Designing a minibinder for a TusE/DsrC/DsvC sulfur relay protein

The target is a sulfur relay protein of the TusE/DsrC/DsvC family, from Maridesulfovibrio.

Target sequence: MAQVEYEGKTFEVDEDGFLLKFEDWAPEWVDYVKESEGIKEISEEHQKVLDFLQDYYKKNGIAPMVRILSKITGYKLKHIYELFPSGPGKGACKMAGLPKPTGCV

The starting binder, with 93 residues: NSKYSKRERRRIKRRIIRDLIRIKNGGDPDIDQVYYFKDLVSLNEDEINEVFSKEFVNYMKEMEDYANRYLAGDKKALKDFKKTAKKLLKLAQ

Modelled complex:
Amino acid sequence: MAQVEYEGKTFEVDEDGFLLKFEDWAPEWVDYVKESEGIKEISEEHQKVLDFLQDYYKKNGIAPMVRILSKITGYKLKHIYELFPSGPGKGACKMAGLPKPTGCV
Amino acid sequence: NSKYSKRERRRIKRRIIRDLIRIKNGGDPDIDQVYYFKDLVSLNEDEINEVFSKEFVNYMKEMEDYANRYLAGDKKALKDFKKTAKKLLKLAQ
Repeated sequence: MAQVEYEGKTFEVDEDGFLLKFEDWAPEWVDYVKESEGIKEISEEHQKVLDFLQDYYKKNGIAPMVRILSKITGYKLKHIYELFPSGPGKGACKMAGLPKPTGCV
Repeated sequence: NSKYSKRERRRIKRRIIRDLIRIKNGGDPDIDQVYYFKDLVSLNEDEINEVFSKEFVNYMKEMEDYANRYLAGDKKALKDFKKTAKKLLKLAQ
């Protein structure tokens, strides 16, 4: 168990820096991950990915497979990596406040 | 020993090998297979280093290097990526 402090908020994270409880997700978490990823601004395309990931997780209790993310958003994997330099798992899922994905490709 | 029990190690190995087989057999374009592999390694780096042999880990690192070279524009790296993938899965059997 570790903690991240960002802009006056404290977040509990797992060993890999993923948010421990999805319910603790807040806009400050997005800003924290954005900074660590070197993303300058959260675009409409970023938000589309984040919204899908959160909605999928709320309904299913797990992160989607990467090919499902790509299919539903309509974004090629290359583009997802352009949006999230650490990729769909450590980048997008982390920013969305999901727990670390367990290998669903 | 401090991180994973014997049972956990076996489950982690089986899961990662299953995902590697899915990437190889999924029928996806080569570039997508490379990206799926990149994501798999990124998510499981600690587990891979903890539960697999040094030889397996070395092949994973070789594949990662070829993947990065291919994505950077070295089209010839794809052949090496696929060749190393075959060695990796053969070692896992």

The site includes the target's helical residues Val66, Arg67, Leu77, Lys78, Tyr81 and Pro88 to Lys90, along with its tail, Lys100 to Val105. All structures and binding changes here are computed, and none has been observed experimentally. Each round is compared with the reference, the best design so far.

1. Binder Leu43, in helix 2, rests against target Gly89 and Pro101, and its backbone hydrogen-bonds to Lys100. What does L43K do? It underperforms in silico. Lysine keeps these contacts, so they do not explain the drop, though a positive charge near target Lys100 may be unwelcome.

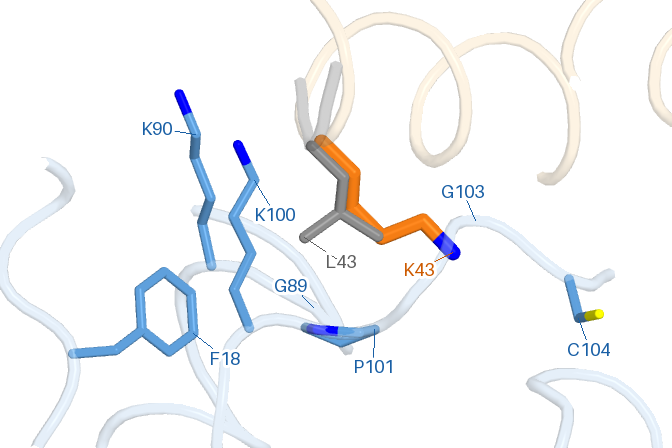
L43K near target Gly89, Lys100 and Pro101, with the old side chain gray, the new one orange and target residues blue. The close-ups each come from a single predicted structure, whose polar contacts are dashed; some don't hold up in repeat predictions, and the text doesn't count them.

2. Binder Arg15 and Asp19, in helix 1, lie against the target's tail; Asp28 forms a salt bridge with target Arg67, and Asp46 sits near target Asp16. How do R15K, D19R, D28S and D46E fare together? They score below the reference. Lys15 only grazes the tail, Arg19 and Ser28 lose steady contact, and Glu46 faces acidic target Glu15 and Asp16. Lost contact and repulsion could both contribute.

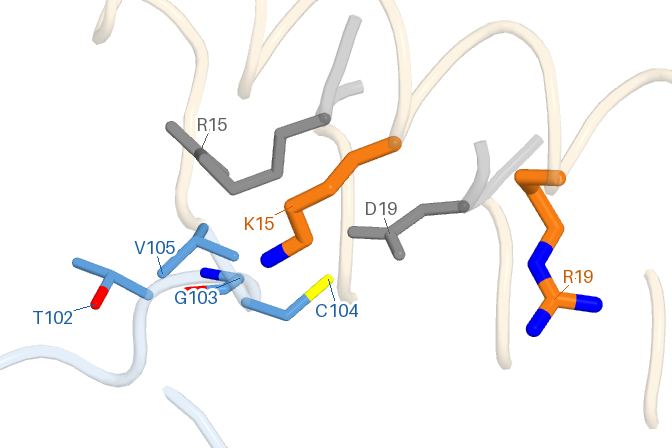
R15K and D19R beside target Thr102 to Val105.

3. Binder Arg15 touches target Thr102, Ile23 touches Val105, Asp28 pairs with Arg67, and Tyr35 lies against Leu77, Lys78 and Tyr81. What follows from R15Y, I23V, D28E and Y35F? The calculation strongly disfavors the set. No reliable bound arrangement emerges, and no single substitution can be blamed.

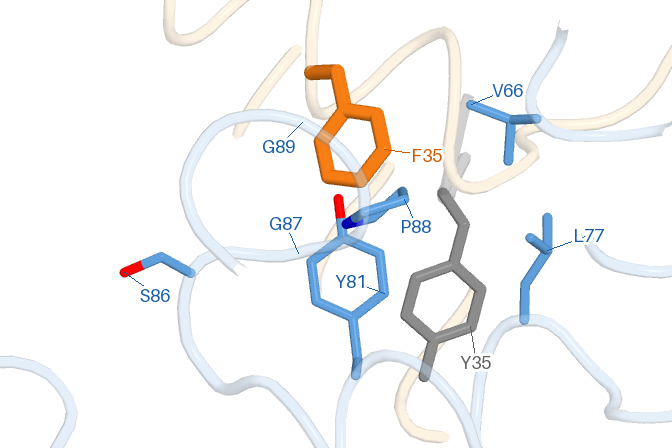
Y35F, overlaid on the reference's pose, near target Leu77 and Tyr81.

4. Binder Lys3, in a loop, makes a salt bridge with target Glu15. What about K3L? It is predicted to weaken binding greatly, and the model cannot place the binder with confidence. Leucine cannot form that ion pair, which may help position the starting design.

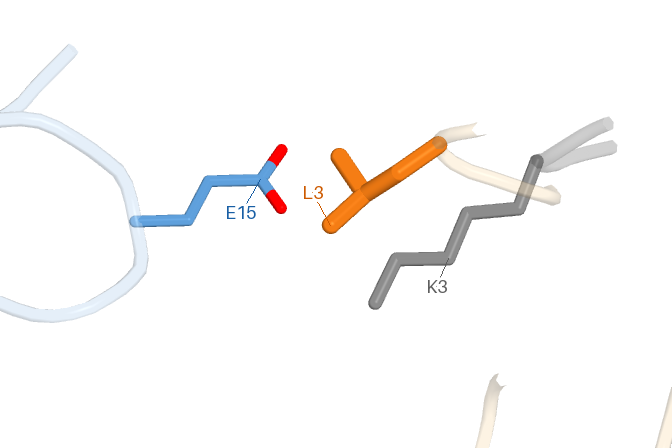
K3L, overlaid on the reference's pose, with target Glu15.

5. Binder Ile31 and Tyr70 have no steady target contact, Tyr35 lies against target Leu77, Lys78 and Tyr81, and Asp39 meets Tyr81, Pro88 and Gly89. What comes of I31E, Y35F, D39E and Y70R? The modelled interface improves greatly, and this design becomes the reference.

Glu31 forms a salt bridge with target Lys78. Glu39 keeps the hydrogen bond to Gly89's backbone, bonds to Tyr81 through its side chain, and now reaches Val66 and Val105. Phe35 keeps the old packing, while Arg70 stays clear of the target. Binder Asp32 also pairs with target Lys76 and Leu40 meets Val105, although Asp28 loses Arg67. Added reach and charge pairing plausibly help, but the credit belongs to the set.

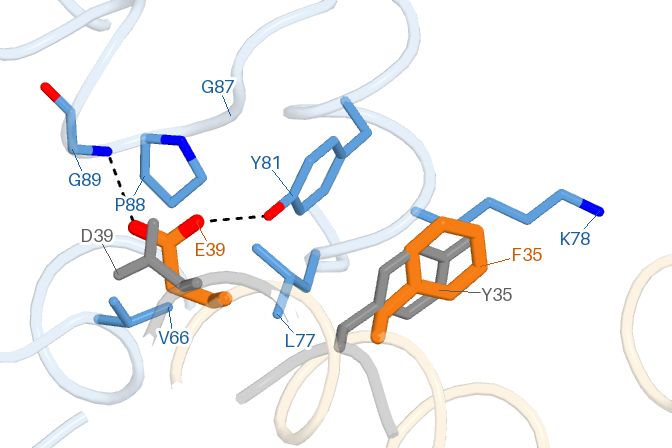
D39E and Y35F among target Val66, Leu77, Tyr81 and Gly89.

6. Binder Glu39 now nestles against target Val66, Pro88 and Val105, hydrogen-bonding to Tyr81 and Gly89. How does E39R compare? It scores far below the reference and yields no dependable complex. Arginine is larger, positive and a hydrogen-bond donor, probably a poor match for a spot that suits a carboxylate.

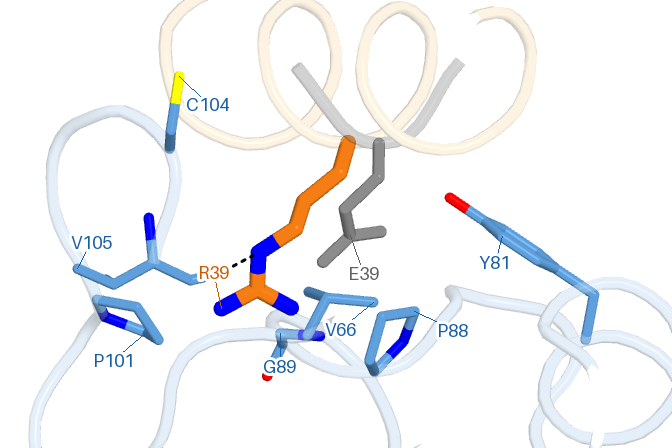
E39R near target Val66, Tyr81, Pro88 and Gly89.

7. And E39Q, which gives that same binder glutamate, bonded to target Tyr81 and Gly89, a neutral amide? The modelled interface deteriorates sharply. Gln39 keeps Val66, Pro88 and Gly89, but loses Val105 and bonds to Tyr81 through its backbone instead. Since the two side chains are similar in size, the carboxylate itself appears to matter.

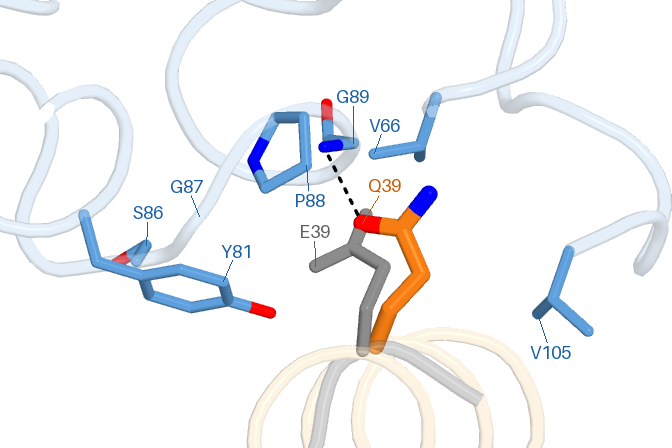
E39Q among target Val66, Tyr81, Pro88 and Val105.

8. Along binder helix 2, Phe35 and Lys38 touch target Tyr81, Tyr36 covers Val66, Arg67, Leu77 and Val105, and Leu43 touches Pro101. What happens with F35D, Y36D, K38M and L43Y? The variant badly underperforms in silico, with no convincing placement on the target. Trading aromatic rings for small charged groups likely removes nonpolar packing, though the substitutions are not separated.

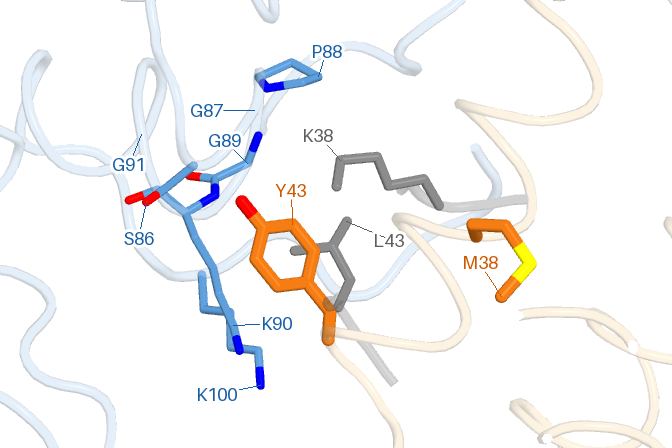
L43Y and K38M, overlaid on the reference's pose, near target Ser86 to Gly91 and Lys100.

9. Binder Glu39 combines packing with hydrogen bonds to target Tyr81 and Gly89. Where does E39Y land? The calculation disfavors it. Tyrosine preserves the packing on Val66, Pro88 and Val105, but loses the Gly89 bond and holds Tyr81 only through its backbone. The retained packing may soften the loss without replacing the carboxylate.

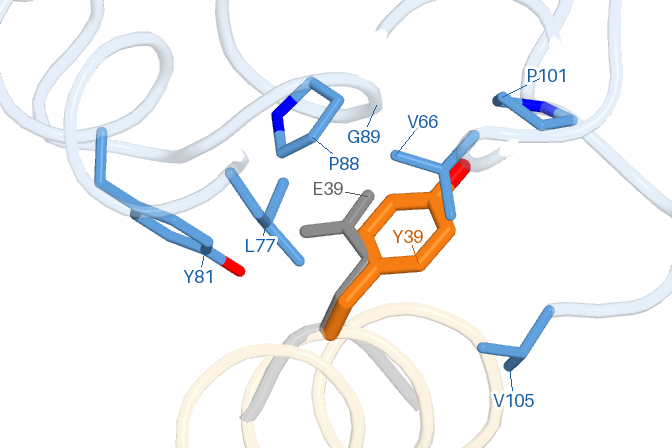
E39Y among target Val66, Tyr81, Pro88 and Val105.

10. Binder Asp32, in helix 2, forms a salt bridge with target Lys76. What is the effect of D32E? It is predicted to strengthen binding and is carried forward as the reference. Glu32 gives up the salt bridge, but lies against Lys76 and Leu77 and hydrogen-bonds to the backbone of Leu77 and Lys78; binder Pro29 also meets Lys76. The extra methylene probably brings the carboxylate within reach of backbone NH groups where a target helix begins.

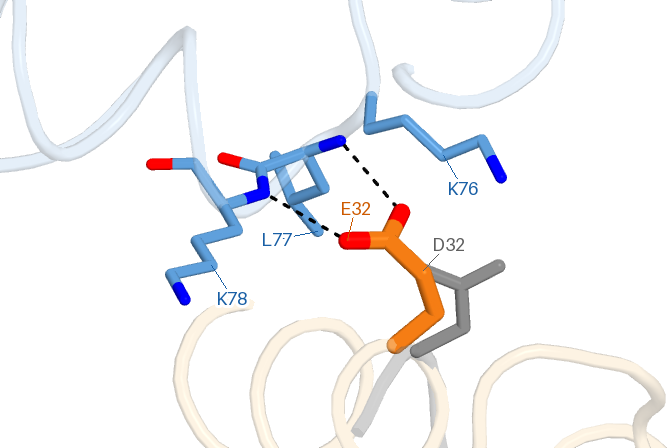
D32E beside target Lys76, Leu77 and Lys78.

11. Binder Leu40, in helix 2, leans on target Val105. How does L40F turn out? It scores far below the reference, leaving the bound arrangement uncertain. A rigid ring may be too bulky beside the target's tail.

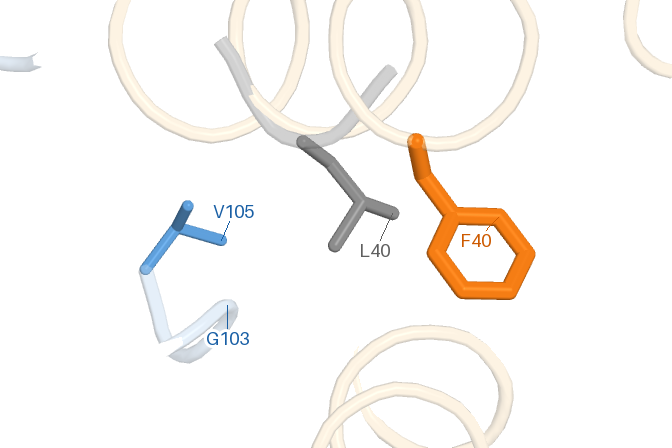
L40F, overlaid on the reference's pose, near target Gly103 and Val105.

12. Binder Glu55, in helix 3, has no steady target contact. What does reversing its charge with E55K do? Predicted binding is about the same, and the reference stays. Despite small contact shifts elsewhere, Lys55 also stays off the target, which probably explains the tolerance.

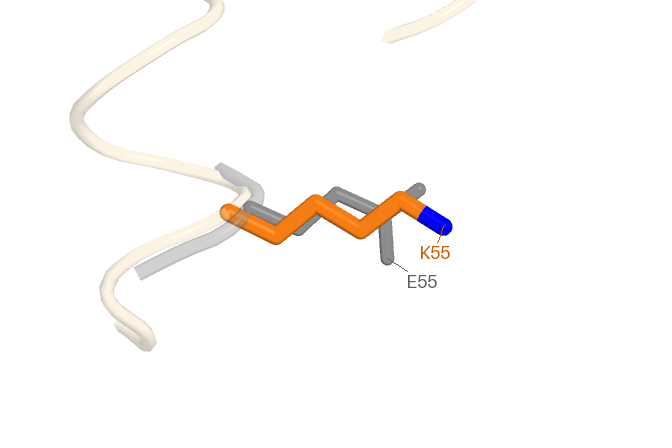
E55K, with no target residue close enough to draw.

13. Binder Arg18 brushes target Cys104, Lys38 touches Tyr81, Glu39 bonds to Tyr81 and Gly89, and Leu43 meets Pro101 and Gly103. How does the model judge R18H, K38R, E39Y and L43Y? The modelled interface deteriorates. His18 loses contact, Arg38 keeps Tyr81, and Tyr43 spreads over Gly89, Lys90, Lys100 and Gly103, bonding to Lys90's backbone. Tyr39 again lacks glutamate's side-chain bonds, a likely contributor given round 9.

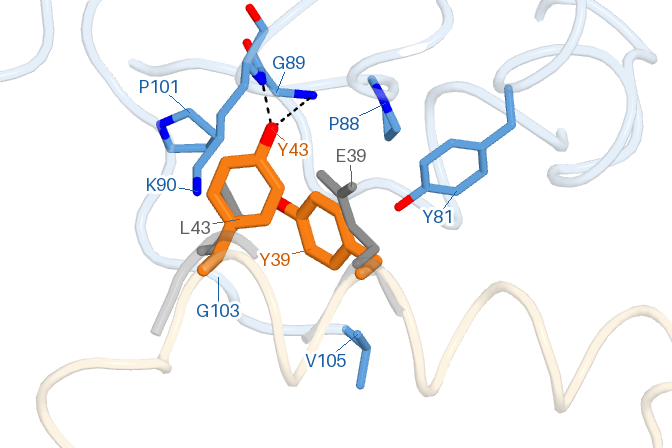
E39Y and L43Y near target Tyr81, Gly89, Lys90 and Gly103.

14. The binder's own Lys76, in helix 4, has no steady target contact. What happens with K76S? The calculation heavily disfavors it and finds no trustworthy pose. The contacts offer no explanation; serine, a weaker helix former, might unsettle the binder's fold.

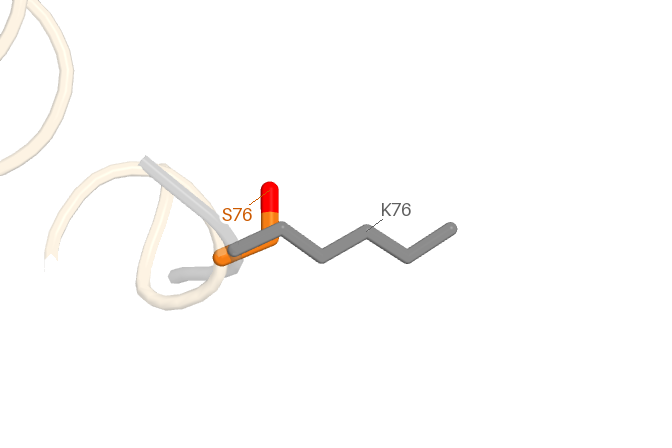
Binder K76S, overlaid on the reference's pose, with no target residue close enough to draw.

15. Binder Arg18 and Leu43 touch the target's tail, Glu32 bonds to target Leu77 and Lys78, and Glu39 to Tyr81 and Gly89. What about R18V, E32F, E39W and L43N? Together they are predicted to weaken binding severely, and no confident complex forms. Losing both hydrogen-bonding carboxylates is a plausible cause, though the individual effects are unknown.

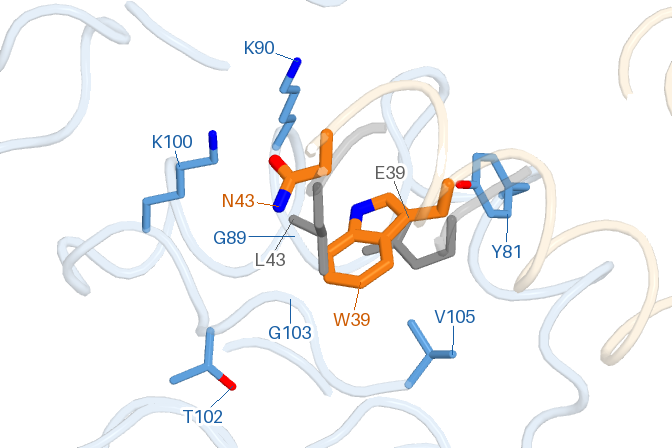
E39W and L43N, overlaid on the reference's pose, near target Tyr81, Gly89 and Lys100.

16. Binder Phe35 lies against target Leu77, Lys78 and Tyr81. What does restoring the hydroxyl with F35Y do? The variant scores about level with the reference, which is kept. Tyrosine touches the same residues, suggesting that the hydroxyl matters little and that round 5 owed its gain mainly to other substitutions.

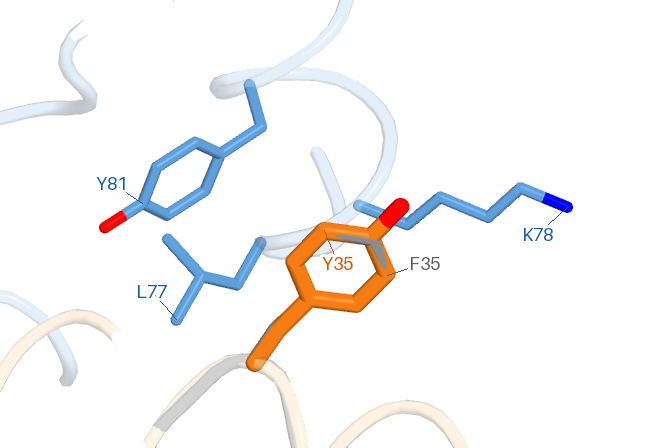
F35Y beside target Leu77, Lys78 and Tyr81.

17. How does F35M, a flexible chain in place of the binder's ring, fare on that patch of target Leu77, Lys78 and Tyr81? It underperforms in silico. Methionine reaches the same residues, while contacts shift elsewhere, with binder Asp19 losing target Val105 and Pro29 losing Lys76. A flat aromatic ring probably fits this surface more snugly.

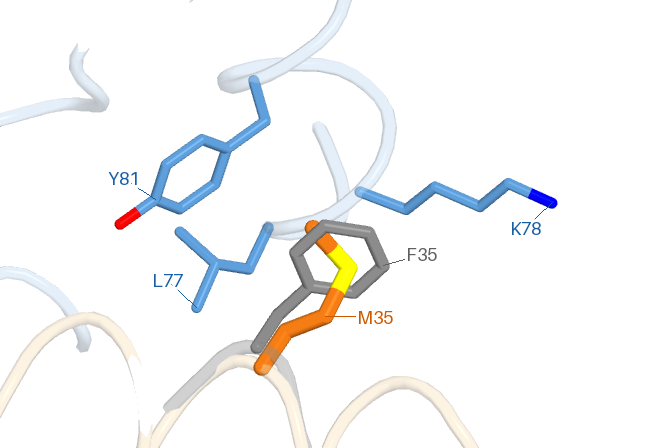
F35M beside target Leu77, Lys78 and Tyr81.

The best design overall comes from round 10 and carries I31E, D32E, Y35F, D39E and Y70R. It scores far above the start, and its predicted interface is confident.

Final sequence: NSKYSKRERRRIKRRIIRDLIRIKNGGDPDEEQVFYFKELVSLNEDEINEVFSKEFVNYMKEMEDYANRRLAGDKKALKDFKKTAKKLLKLAQ

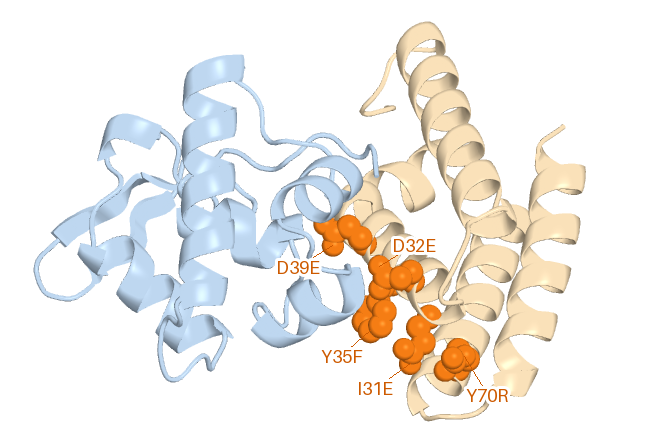
The final complex, with the target pale blue, the binder pale orange and side chains that differ from the start as orange spheres.

The predictions favor a binder whose helix 2 carries the interface, combining acidic and aromatic side chains. They favor glutamate at 39, bonded to target Tyr81 and Gly89, over glutamine, arginine or tyrosine. At 32 they favor glutamate over aspartate, reaching the backbone of target Leu77 and Lys78. Position 35 does best with an aromatic ring, either phenylalanine or tyrosine.

Binder Glu31 pairs with target Lys78 and Tyr36 covers Val66, Arg67 and Leu77, though neither is tested alone. Against the target's tail, leucine is favored at binder positions 40 and 43, with Arg15 and Asp19 adding contacts from helix 1. The calculations argue against phenylalanine at 40, lysine at 43 and methionine at 35. They also caution against replacing binder Lys3 with leucine or binder Lys76 with serine, even though neither lysine is part of the final interface.